Changes to a minibinder against an HxlR family transcriptional regulator

The target is an HxlR family transcriptional regulator.

Target sequence: MDTTADLFADRDTANCSIARTLEVVGEKWTLLILREIWYGSSRFSDLHRMLGCPRNLLADRLRTLVEHGILATETYQEEGARSRSRYTITAKGNDLVPAVLGLLQWGDRYRADPAGPAVITRHHGCGGTLSVQVRCEHDHHVRAAAVEAVPGPGFRTRTDPAAAGEAAPRQAG

Starting binder sequence: VKFEPAFADDFDGKEFYLVTFKRDNGKFAYIFVDVADYDKSLSDDELAQEVYERYRDEIESED

Predicted starting complex, target first:
């Protein structure tokens, strides 16, 4: 078993960043909520109108996104009225932008109506159309065929689970 | 059961309150009520208590 494919076939999947991310954003409504907030929606009623999902489900998804620090809530009040709430995206939430744009780019290429995509994403500053690209630490544009996955520091095999989860000693007091 | 401050919102010209209750099991109940059914002078705590009394069975349901 000397190939990367053989090693990965025996990997323990408990520490999988993709799977853990999907626990937070893996439902269709969750990423669509983020899309609507990026398009400028901030109130519960606006999100509900655009998505059409059940209100209890929307409320629960928003709570999860707030609890994980992807969204924050802001309270505001007009004179003589009860407080209102709006949702804003955080810096942690904005770190999902490349992933959502990647899904959009794929969808625009393979799933759009014949008239083309409904939405164009552009750089606000220069007006240039955005595209999602993979670049290495040396700033090379990396195509899919050149992507390589190798074991990282959290990698474990299923055939040696006894080594898994060993805590490293702390160095400072 | 704990509650959070109520929030107003509107849809298609109709205003509603969202009142959220945290159950003892850590799960949440989300209650949407028509503003017209409640006294606008109620504090957030008074509104939540009245909603709790009217919707106790739904809020306390495990599923």
């Amino acid at each position: 078993m000397d190939t990367t494919a053989d090693l990965f076939a025996d990997r323990d999947t408990a520490n999988c960043s993709i799977a853990r991310t999907l626990e937070v954003v893996g439902e269709k409504w969750t990423l669509l909520i983020l899309r609507e907030i990026w398009y400028g929606s901030s109130r519960f009623s606006d999100l509900h109108r655009m998505l059409g999902c059940p209100r209890n489900l929307l409320a629960d998804r928003l709570r999860t996104l707030v609890e994980h620090g992807i969204l924050a809530t802001e309270t505001y009040q007009e004179e003589g009225a009860r407080s209102r709430s709006r949702y804003t995206i955080t810096a942690k939430g904005n770190d999902l932008v490349p992933a959502v744009l990647g899904l959009l780019q794929w969808g625009d290429r393979y799933r759009a109506d014949p008239a083309g995509p409904a939405v164009i994403t552009r750089h606000h500053g220069c007006g240039g159309t955005l595209s999602v690209q993979v670049r290495c630490e040396h700033d090379h544009h990396v195509r899919a065929a050149a992507v390589e996955a190798v074991p990282g520091p959290g990698f474990r095999t299923r055939t040696d689970p006894a080594a898994a989860g060993e805590a490293a000693p702390r160095q400072a007091g | 059961v704990k509650f959070e401050p109520a929030f107003a919102d509107d849809f298609d010209g109709k205003e509603f309150y969202l009142v959220t209750f945290k159950r003892d099991n850590g799960k949440f109940a989300y209650i949407f009520v028509d503003v017209a059914d409640y006294d606008k002078s109620l504090s957030d705590d008074e509104l939540a208590q009245e909603v709790y009394e009217r919707y106790r069975d739904e809020i306390e349901s495990e599923d």

All structures and binding effects here were computed rather than measured, and the predictions may be mistaken.

The first candidate changed the binder's Phe7 and Asp9, both in its second strand, to Ser. Phe7 had rested against target Ser83, Arg84 and Ser85, while Asp9 had formed salt bridges with target Arg43 and Arg84 and hydrogen bonds with Phe44 and Ser45. Relative to the starting design, the pair greatly weakened the predicted association, and the binder could not be placed reliably. Serine offers neither a broad ring nor a charge, and either loss could have been responsible.

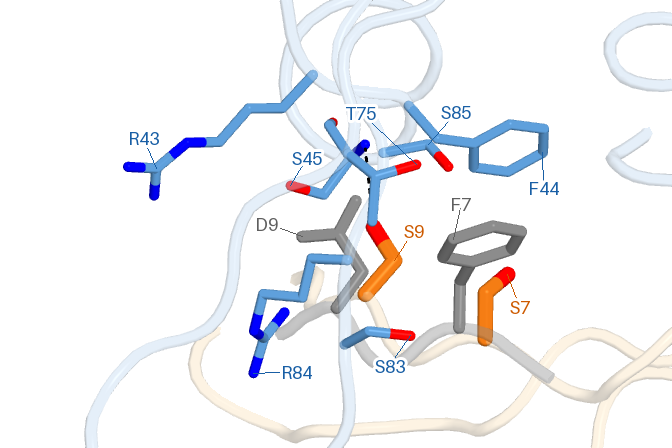
Phe7 to Ser and Asp9 to Ser near target Arg43, Phe44, Ser45 and Ser83 to Ser85, with old side chains gray, new ones orange and target residues blue. The close-ups each come from a single predicted structure, whose polar contacts are dashed; a bond that most other predictions lack is treated as absent in the text.

Binder Ala8, whose backbone hydrogen-bonded to that of target Ser83, was changed to Ser. This was expected to leave the complex about as stable as before. Ser8 hydrogen-bonded to target Arg84 instead, while binder Glu4 and Asp9 each lost a salt bridge, so gains and losses may have cancelled.

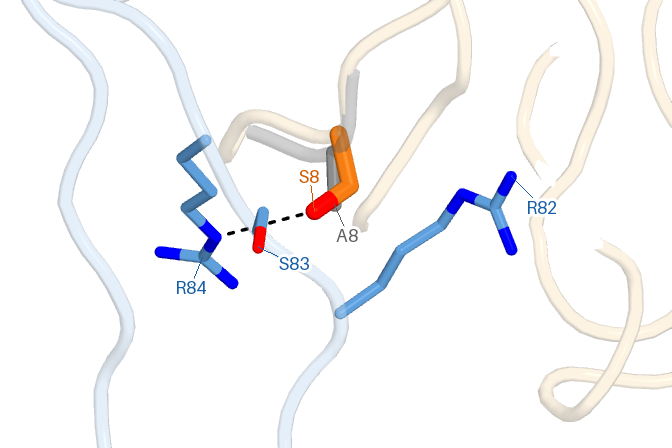
Ala8 to Ser, with target Arg82, Ser83 and Arg84.

The next candidate changed only Asp9 to Gln, at the binder position that had linked target Arg43, Phe44, Ser45 and Arg84. Carrying Gln9, the binder was predicted to attach less firmly. The glutamine merely leaned on target Phe44, and neighbouring binder Asp10 lost its salt bridge to Arg43. A short, charged side chain probably suited this cluster of hydrogen-bond donors better than a longer, neutral one.

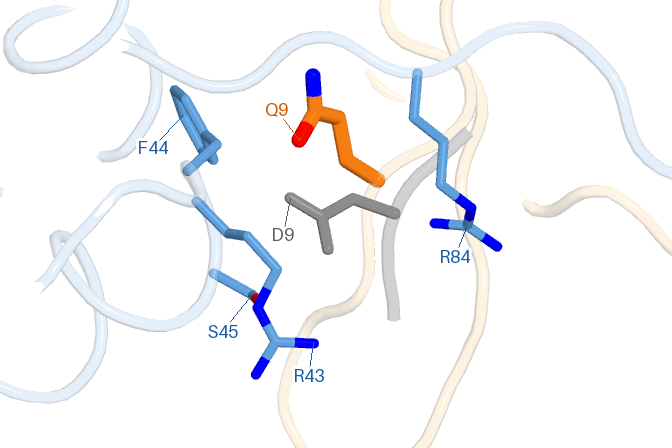
Asp9 to Gln, with target Arg43, Phe44, Ser45 and Arg84.

Ala6 to Glu, in a binder loop, was paired with Thr20 to Tyr, in the third strand. Ala6 had only grazed target Arg82 and Ser83, and Thr20 had grazed Arg63. Together the changes reduced predicted binding. Glu6 hydrogen-bonded to target Tyr87 and Tyr20 made little contact, but binder Ala8 and Asp9 lost hydrogen bonds to the target's backbone. One or both larger side chains may have nudged the second strand out of place.

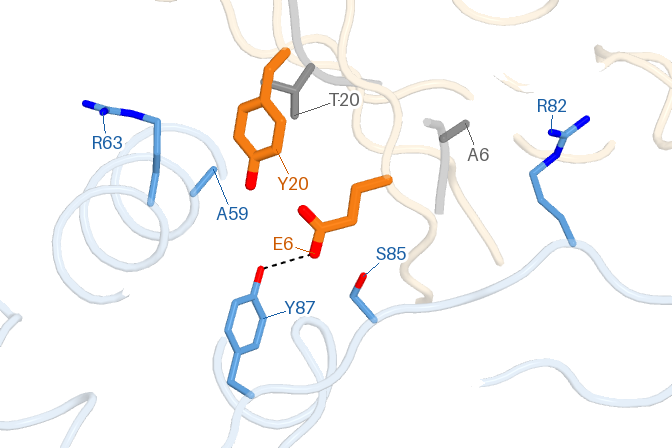
Ala6 to Glu and Thr20 to Tyr, with target Ala59, Arg63, Arg82, Ser85 and Tyr87.

Another pair changed binder Glu15 to Met and Tyr30 to Phe. Glu15, in the third strand, had formed a salt bridge with target Arg84. Tyr30, in the fourth, had lain against target Ala59 and Asp60 and hydrogen-bonded to Asp60 and Arg63. With both changes in place, predicted binding fell sharply, and no dependable model of the complex emerged. A charge and a hydroxyl had gone together, so their costs could not be separated.

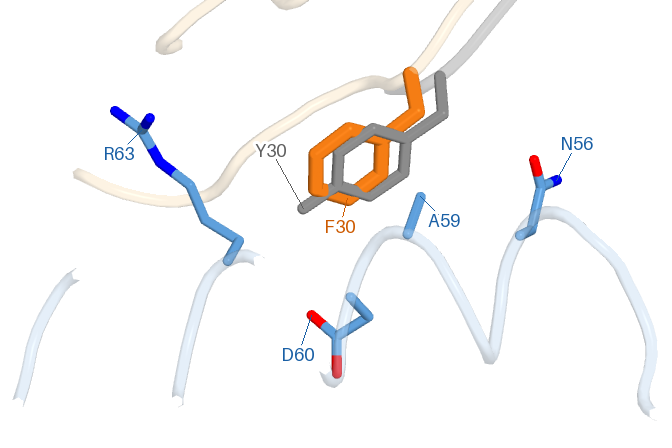
Tyr30 to Phe, with target Asn56, Ala59, Asp60 and Arg63.

Leu47, in the binder's helix, had rested against target Arg82 and was changed to Asp. Against the starting design, this was predicted to leave the binder about as good. Asp47 made no lasting target contact, and in the shifted complex binder Glu15 gained a salt bridge to Arg82 while Glu4 lost its own to Arg63. The leucine's contact appeared replaceable.

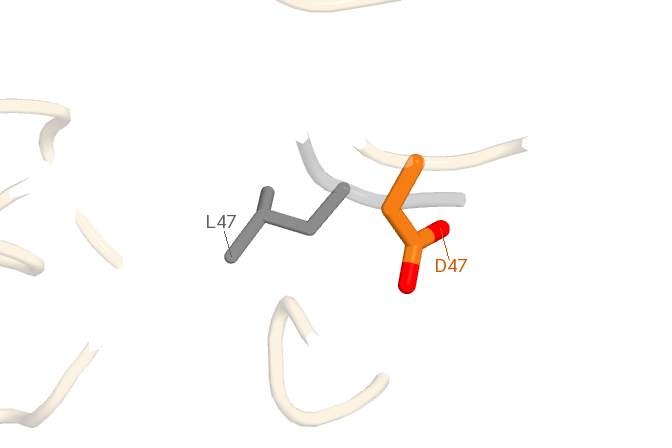
Leu47 to Asp, with the old binder laid onto the new pose and no target residue close enough to draw.

Binder Val35, a loop residue with no regular target contact, was changed to Ala. Relative to the starting design, this strengthened the predicted association. Ala35 also stayed clear of the target, and two salt bridges disappeared, from binder Asp9 to target Arg84 and from binder Asp10 to target Arg43. The contacts did not explain the gain. This became the best design so far, and later candidates carried Ala35.

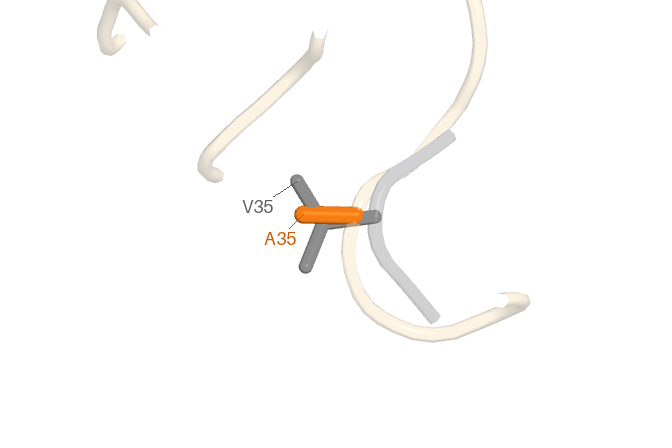
Val35 to Ala, with no target residue close enough to draw.

Binder Glu15, the partner of target Arg84, was then changed to Gly. This was expected to weaken the complex greatly. Gly15 had no lasting hold on the target, binder Phe7 slipped off Thr75 and Ser83, and binder Glu4 lost Arg63. The missing salt bridge was a likely cause, although glycine's flexibility may also have loosened the strand.

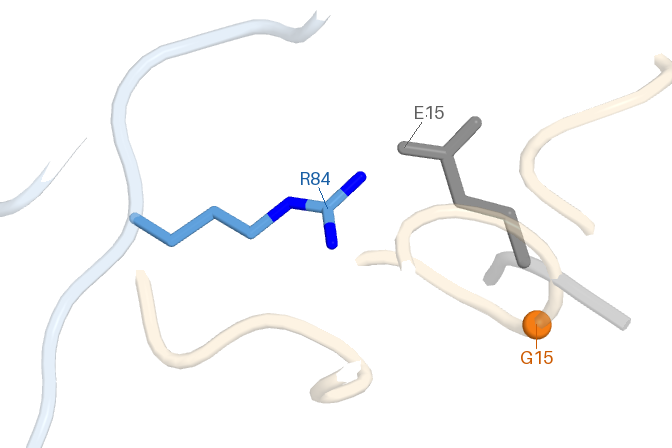
Glu15 to Gly, with target Arg84.

Ala8 to Val came together with Leu47 to Met. Binder Ala8 had touched target Arg84 and bonded to the Ser83 backbone, and binder Leu47 had lain against Arg82. Carrying both changes, the binder was predicted to attach much less firmly. Val8 kept the backbone bond and touched both arginines, but Met47 only brushed Arg82, and binder Tyr30 lost its hydrogen bond to target Arg63. The branched valine may have tilted the binder, though neither change was tested alone.

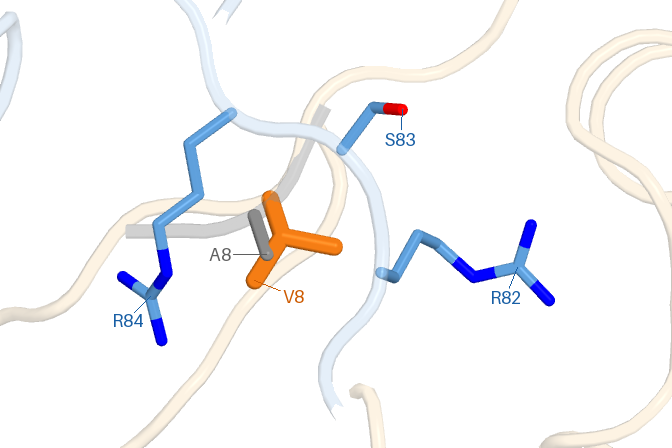
Ala8 to Val, with target Arg82, Ser83 and Arg84.

The following candidate changed binder Glu15 to Lys, reversing the charge that had paired with target Arg84. In this binder, the change severely reduced predicted binding, and the model found no trustworthy way to seat it. Lysine would be expected to repel the arginine. Every replacement tried here had removed the negative charge and fared very poorly, which pointed to the salt bridge as an anchor.

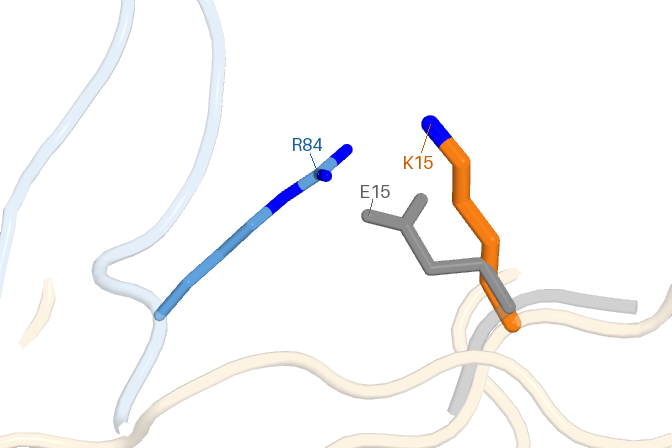
Glu15 to Lys, with target Arg84.

Binder Phe32 to Tyr was combined with Leu42 to Phe. Phe32, in the fourth strand, had nestled against target Phe44, Arg55 and Asn56, while Leu42, in a loop, had hydrogen-bonded to target Arg82 through its backbone. With the pair in place, predicted binding fell steeply. Phe42 kept that bond, whereas Tyr32 lost contact with Asn56, perhaps because the site had no room for a hydroxyl.

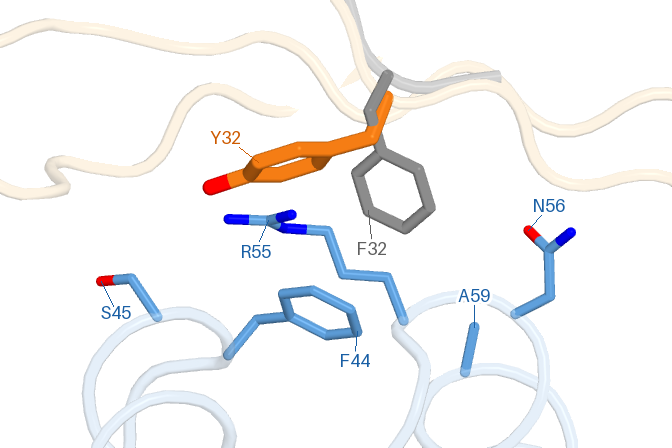
Phe32 to Tyr, with target Phe44, Ser45, Arg55, Asn56 and Ala59.

Leu42 to Phe was then tried alone, at the binder position whose backbone had bonded to target Arg82. Against the best design so far, it was predicted to leave binding essentially unchanged. The bond survived, as one made by the backbone often does when the side chain changes. This implicated Tyr32 in the previous candidate's loss.

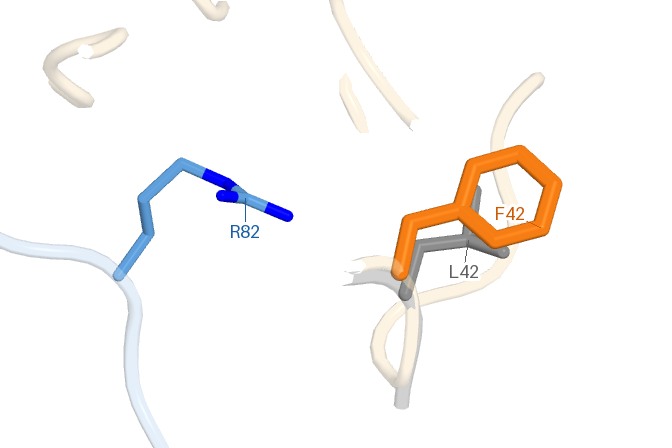
Leu42 to Phe, with target Arg82.

Next came binder Phe11 to Glu with Thr20 to Ser. Phe11, in the second strand, had lain against target Ser45 and Arg49, and Thr20 had only skimmed Arg63. Relative to the best design so far, the pair strengthened the predicted association. Glu11 stayed against Ser45, hydrogen-bonded to target His48 and formed a salt bridge with Arg55. Ser20 hydrogen-bonded to Arg63, and binder Leu18 came to rest on target Phe44. An acid plausibly suited this polar, positive patch better than a ring. Both changes joined Ala35 in the new best design so far.

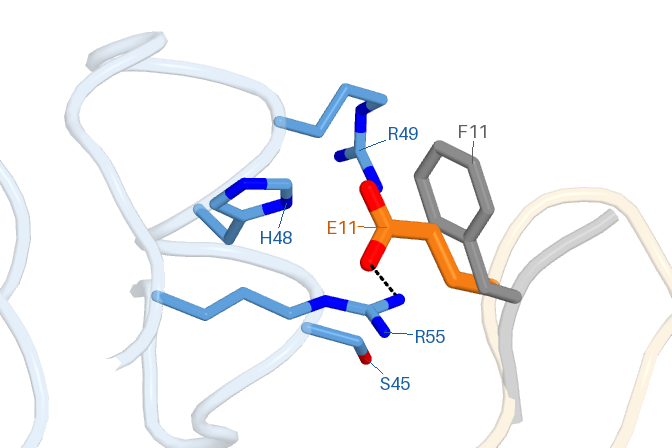
Phe11 to Glu, with target Ser45, His48, Arg49 and Arg55.

Binder Ser20, now bonded to target Arg63, was changed back to Thr, along with Asp57 to Glu at a helix position that had no consistent target contact. The two were expected to leave the complex about as strong. Thr20 lost the hydrogen bond, and Glu57 stayed away from the target. This suggested that Glu11 had supplied most of the earlier gain, although the extra change at position 57 left some doubt.

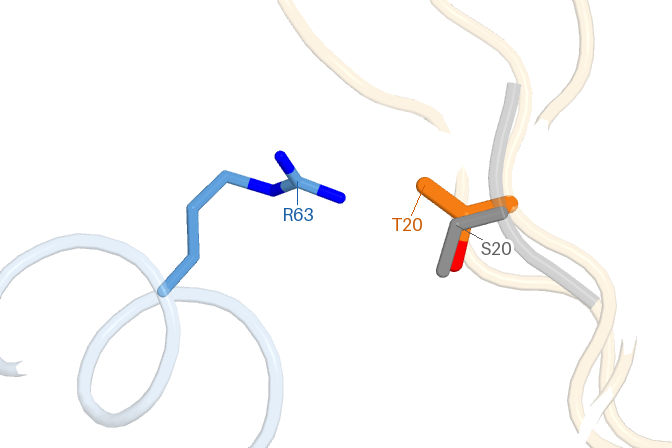
Ser20 to Thr, with target Arg63.

Binder Ala8 to Pro was paired with Phe32 to Leu. Ala8 had touched target Arg82 and Arg84 and bonded to the Ser83 backbone, and Phe32 had sat against Phe44, Arg55 and Asn56. Carrying both changes, the binder was predicted to attach far less firmly, and its position became uncertain. Proline lacks a backbone amide hydrogen and disrupts strands, and leucine lacks a flat ring, so either could have done harm.

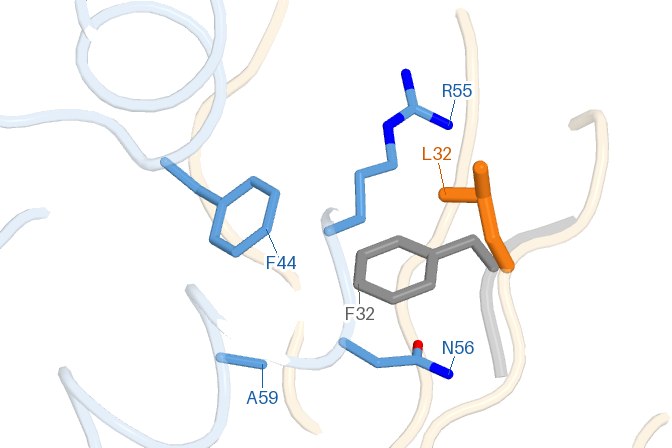
Phe32 to Leu, with the variant laid onto the earlier design's pose beside target Phe44, Arg55, Asn56 and Ala59.

Binder Phe28, which had rested against target Arg63 from the fourth strand, was changed to Tyr. In this binder, the change did not appreciably alter predicted binding. Tyr28 made the same contact, so the ring apparently did the work and the hydroxyl was simply tolerated.

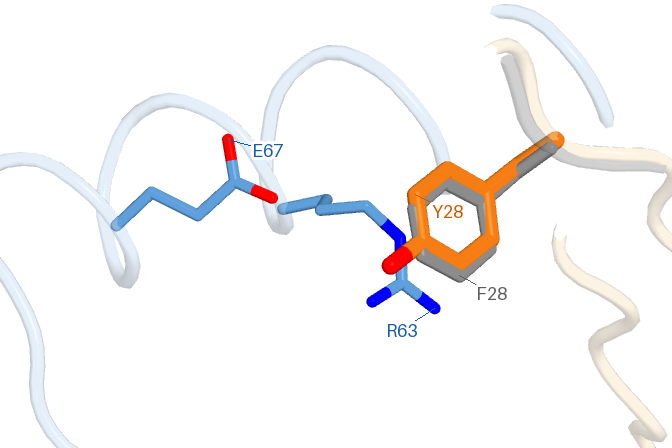
Phe28 to Tyr, with target Arg63 and Glu67.

Phe32 to Leu was then made alone, replacing the binder ring that had met target Phe44, Arg55 and Asn56. With Leu32 in place, predicted binding fell a long way. The leucine still touched Arg55 and Asn56 but no longer reached Phe44, and binder Glu4 and Phe7 lost contacts as the complex shifted. Together with the tyrosine result, this suggested a site closely fitted to phenylalanine. It also meant that the earlier pair's loss revealed little about Pro8.

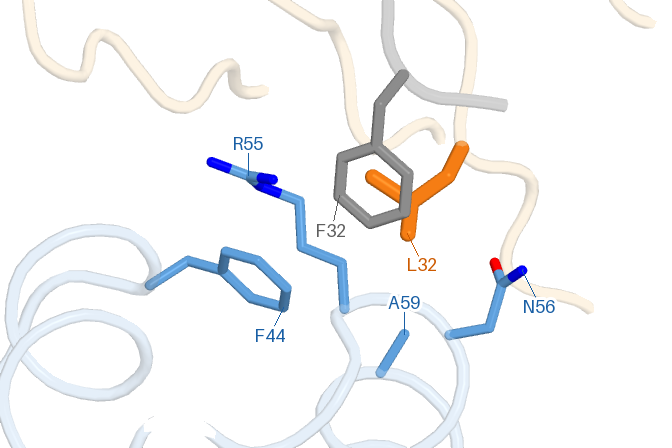
Phe32 to Leu, with target Phe44, Arg55, Asn56 and Ala59.

Binder Leu47, lying against target Arg82, was changed to Arg. Against the best design so far, this was predicted to leave a much poorer binder. Arg47 found no stable partner, binder Ala8 bonded to the backbone of target Ser85, and binder Phe7 left Thr75 and Ser83. Since Asp47 had also lost the Arg82 contact without penalty in the starting design, repulsion between the arginines was a likelier cause than the missing leucine.

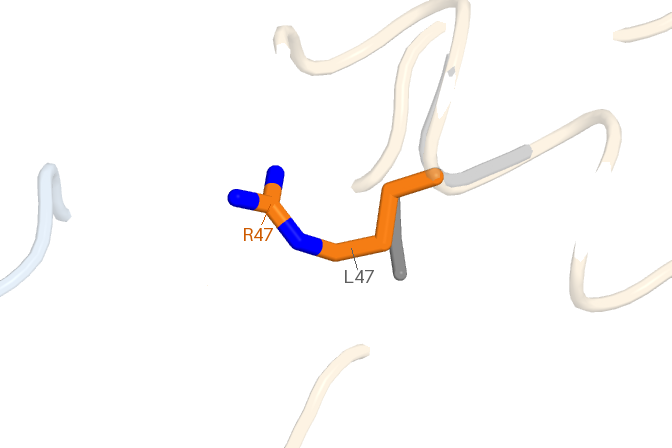
Leu47 to Arg, with the old binder laid onto the new pose and no target residue close enough to draw.

Binder Asp10 to Asn was combined with Tyr17 to Glu. Asp10 had made a backbone hydrogen bond to target Ser45 and a salt bridge with Arg84, and Tyr17, in the third strand, had leaned on Arg82. Relative to the best design so far, the pair weakened the predicted association. Asn10 kept only the backbone bond. Glu17 gained a salt bridge with Arg82, but binder Ser43 lost its backbone bond to that residue. The new charge pair apparently did not repay the losses, and neither change could be singled out.

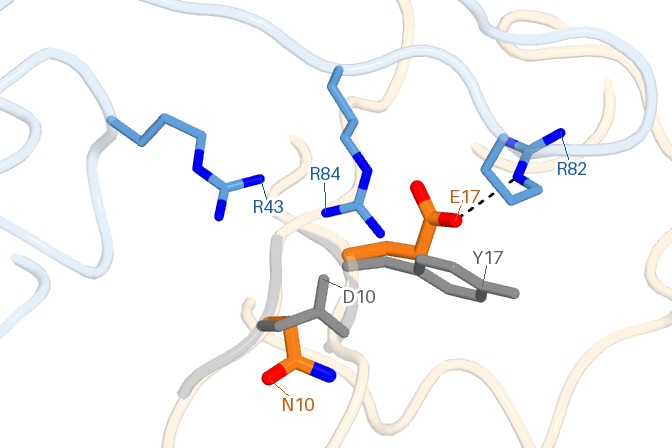
Asp10 to Asn and Tyr17 to Glu, with target Arg43, Arg82 and Arg84.

The best design overall carried Phe11 to Glu, Thr20 to Ser and Val35 to Ala. It was predicted to bind far better than the starting design, with a confidently modelled interface.

Final binder sequence: VKFEPAFADDEDGKEFYLVSFKRDNGKFAYIFVDAADYDKSLSDDELAQEVYERYRDEIESED

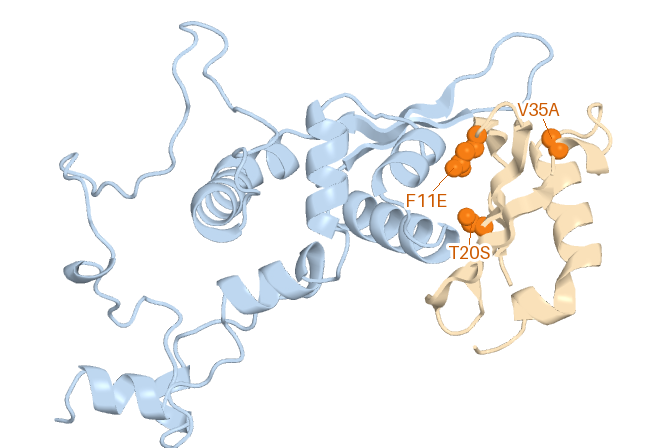
The whole final complex, with the target pale blue, the binder pale orange and the side chains that differ from the start as orange spheres.

Against this arginine-rich surface, the predictions favored well-placed acids on the binder: Glu15 for target Arg84, Asp9 for target Phe44 and Ser45, and probably Glu11 for target His48 and Arg55. They also favored phenylalanine at binder position 32, against target Phe44, Arg55 and Asn56, and a small residue at position 8, beside the target's Arg82 to Arg84 loop. Binder Phe7, Asp10, Tyr17 and Tyr30 looked worth keeping, though each had been changed only in a pair. Ala35 helped for reasons the contacts did not reveal.

Binder positions 28 and 42 accepted the aromatic replacements tried, and position 20 seemed to accept Ser or Thr. The predictions argued against removing the acids at positions 9 and 15, altering the ring at position 32, and placing positive charge at position 15 or 47, near target Arg84 and Arg82.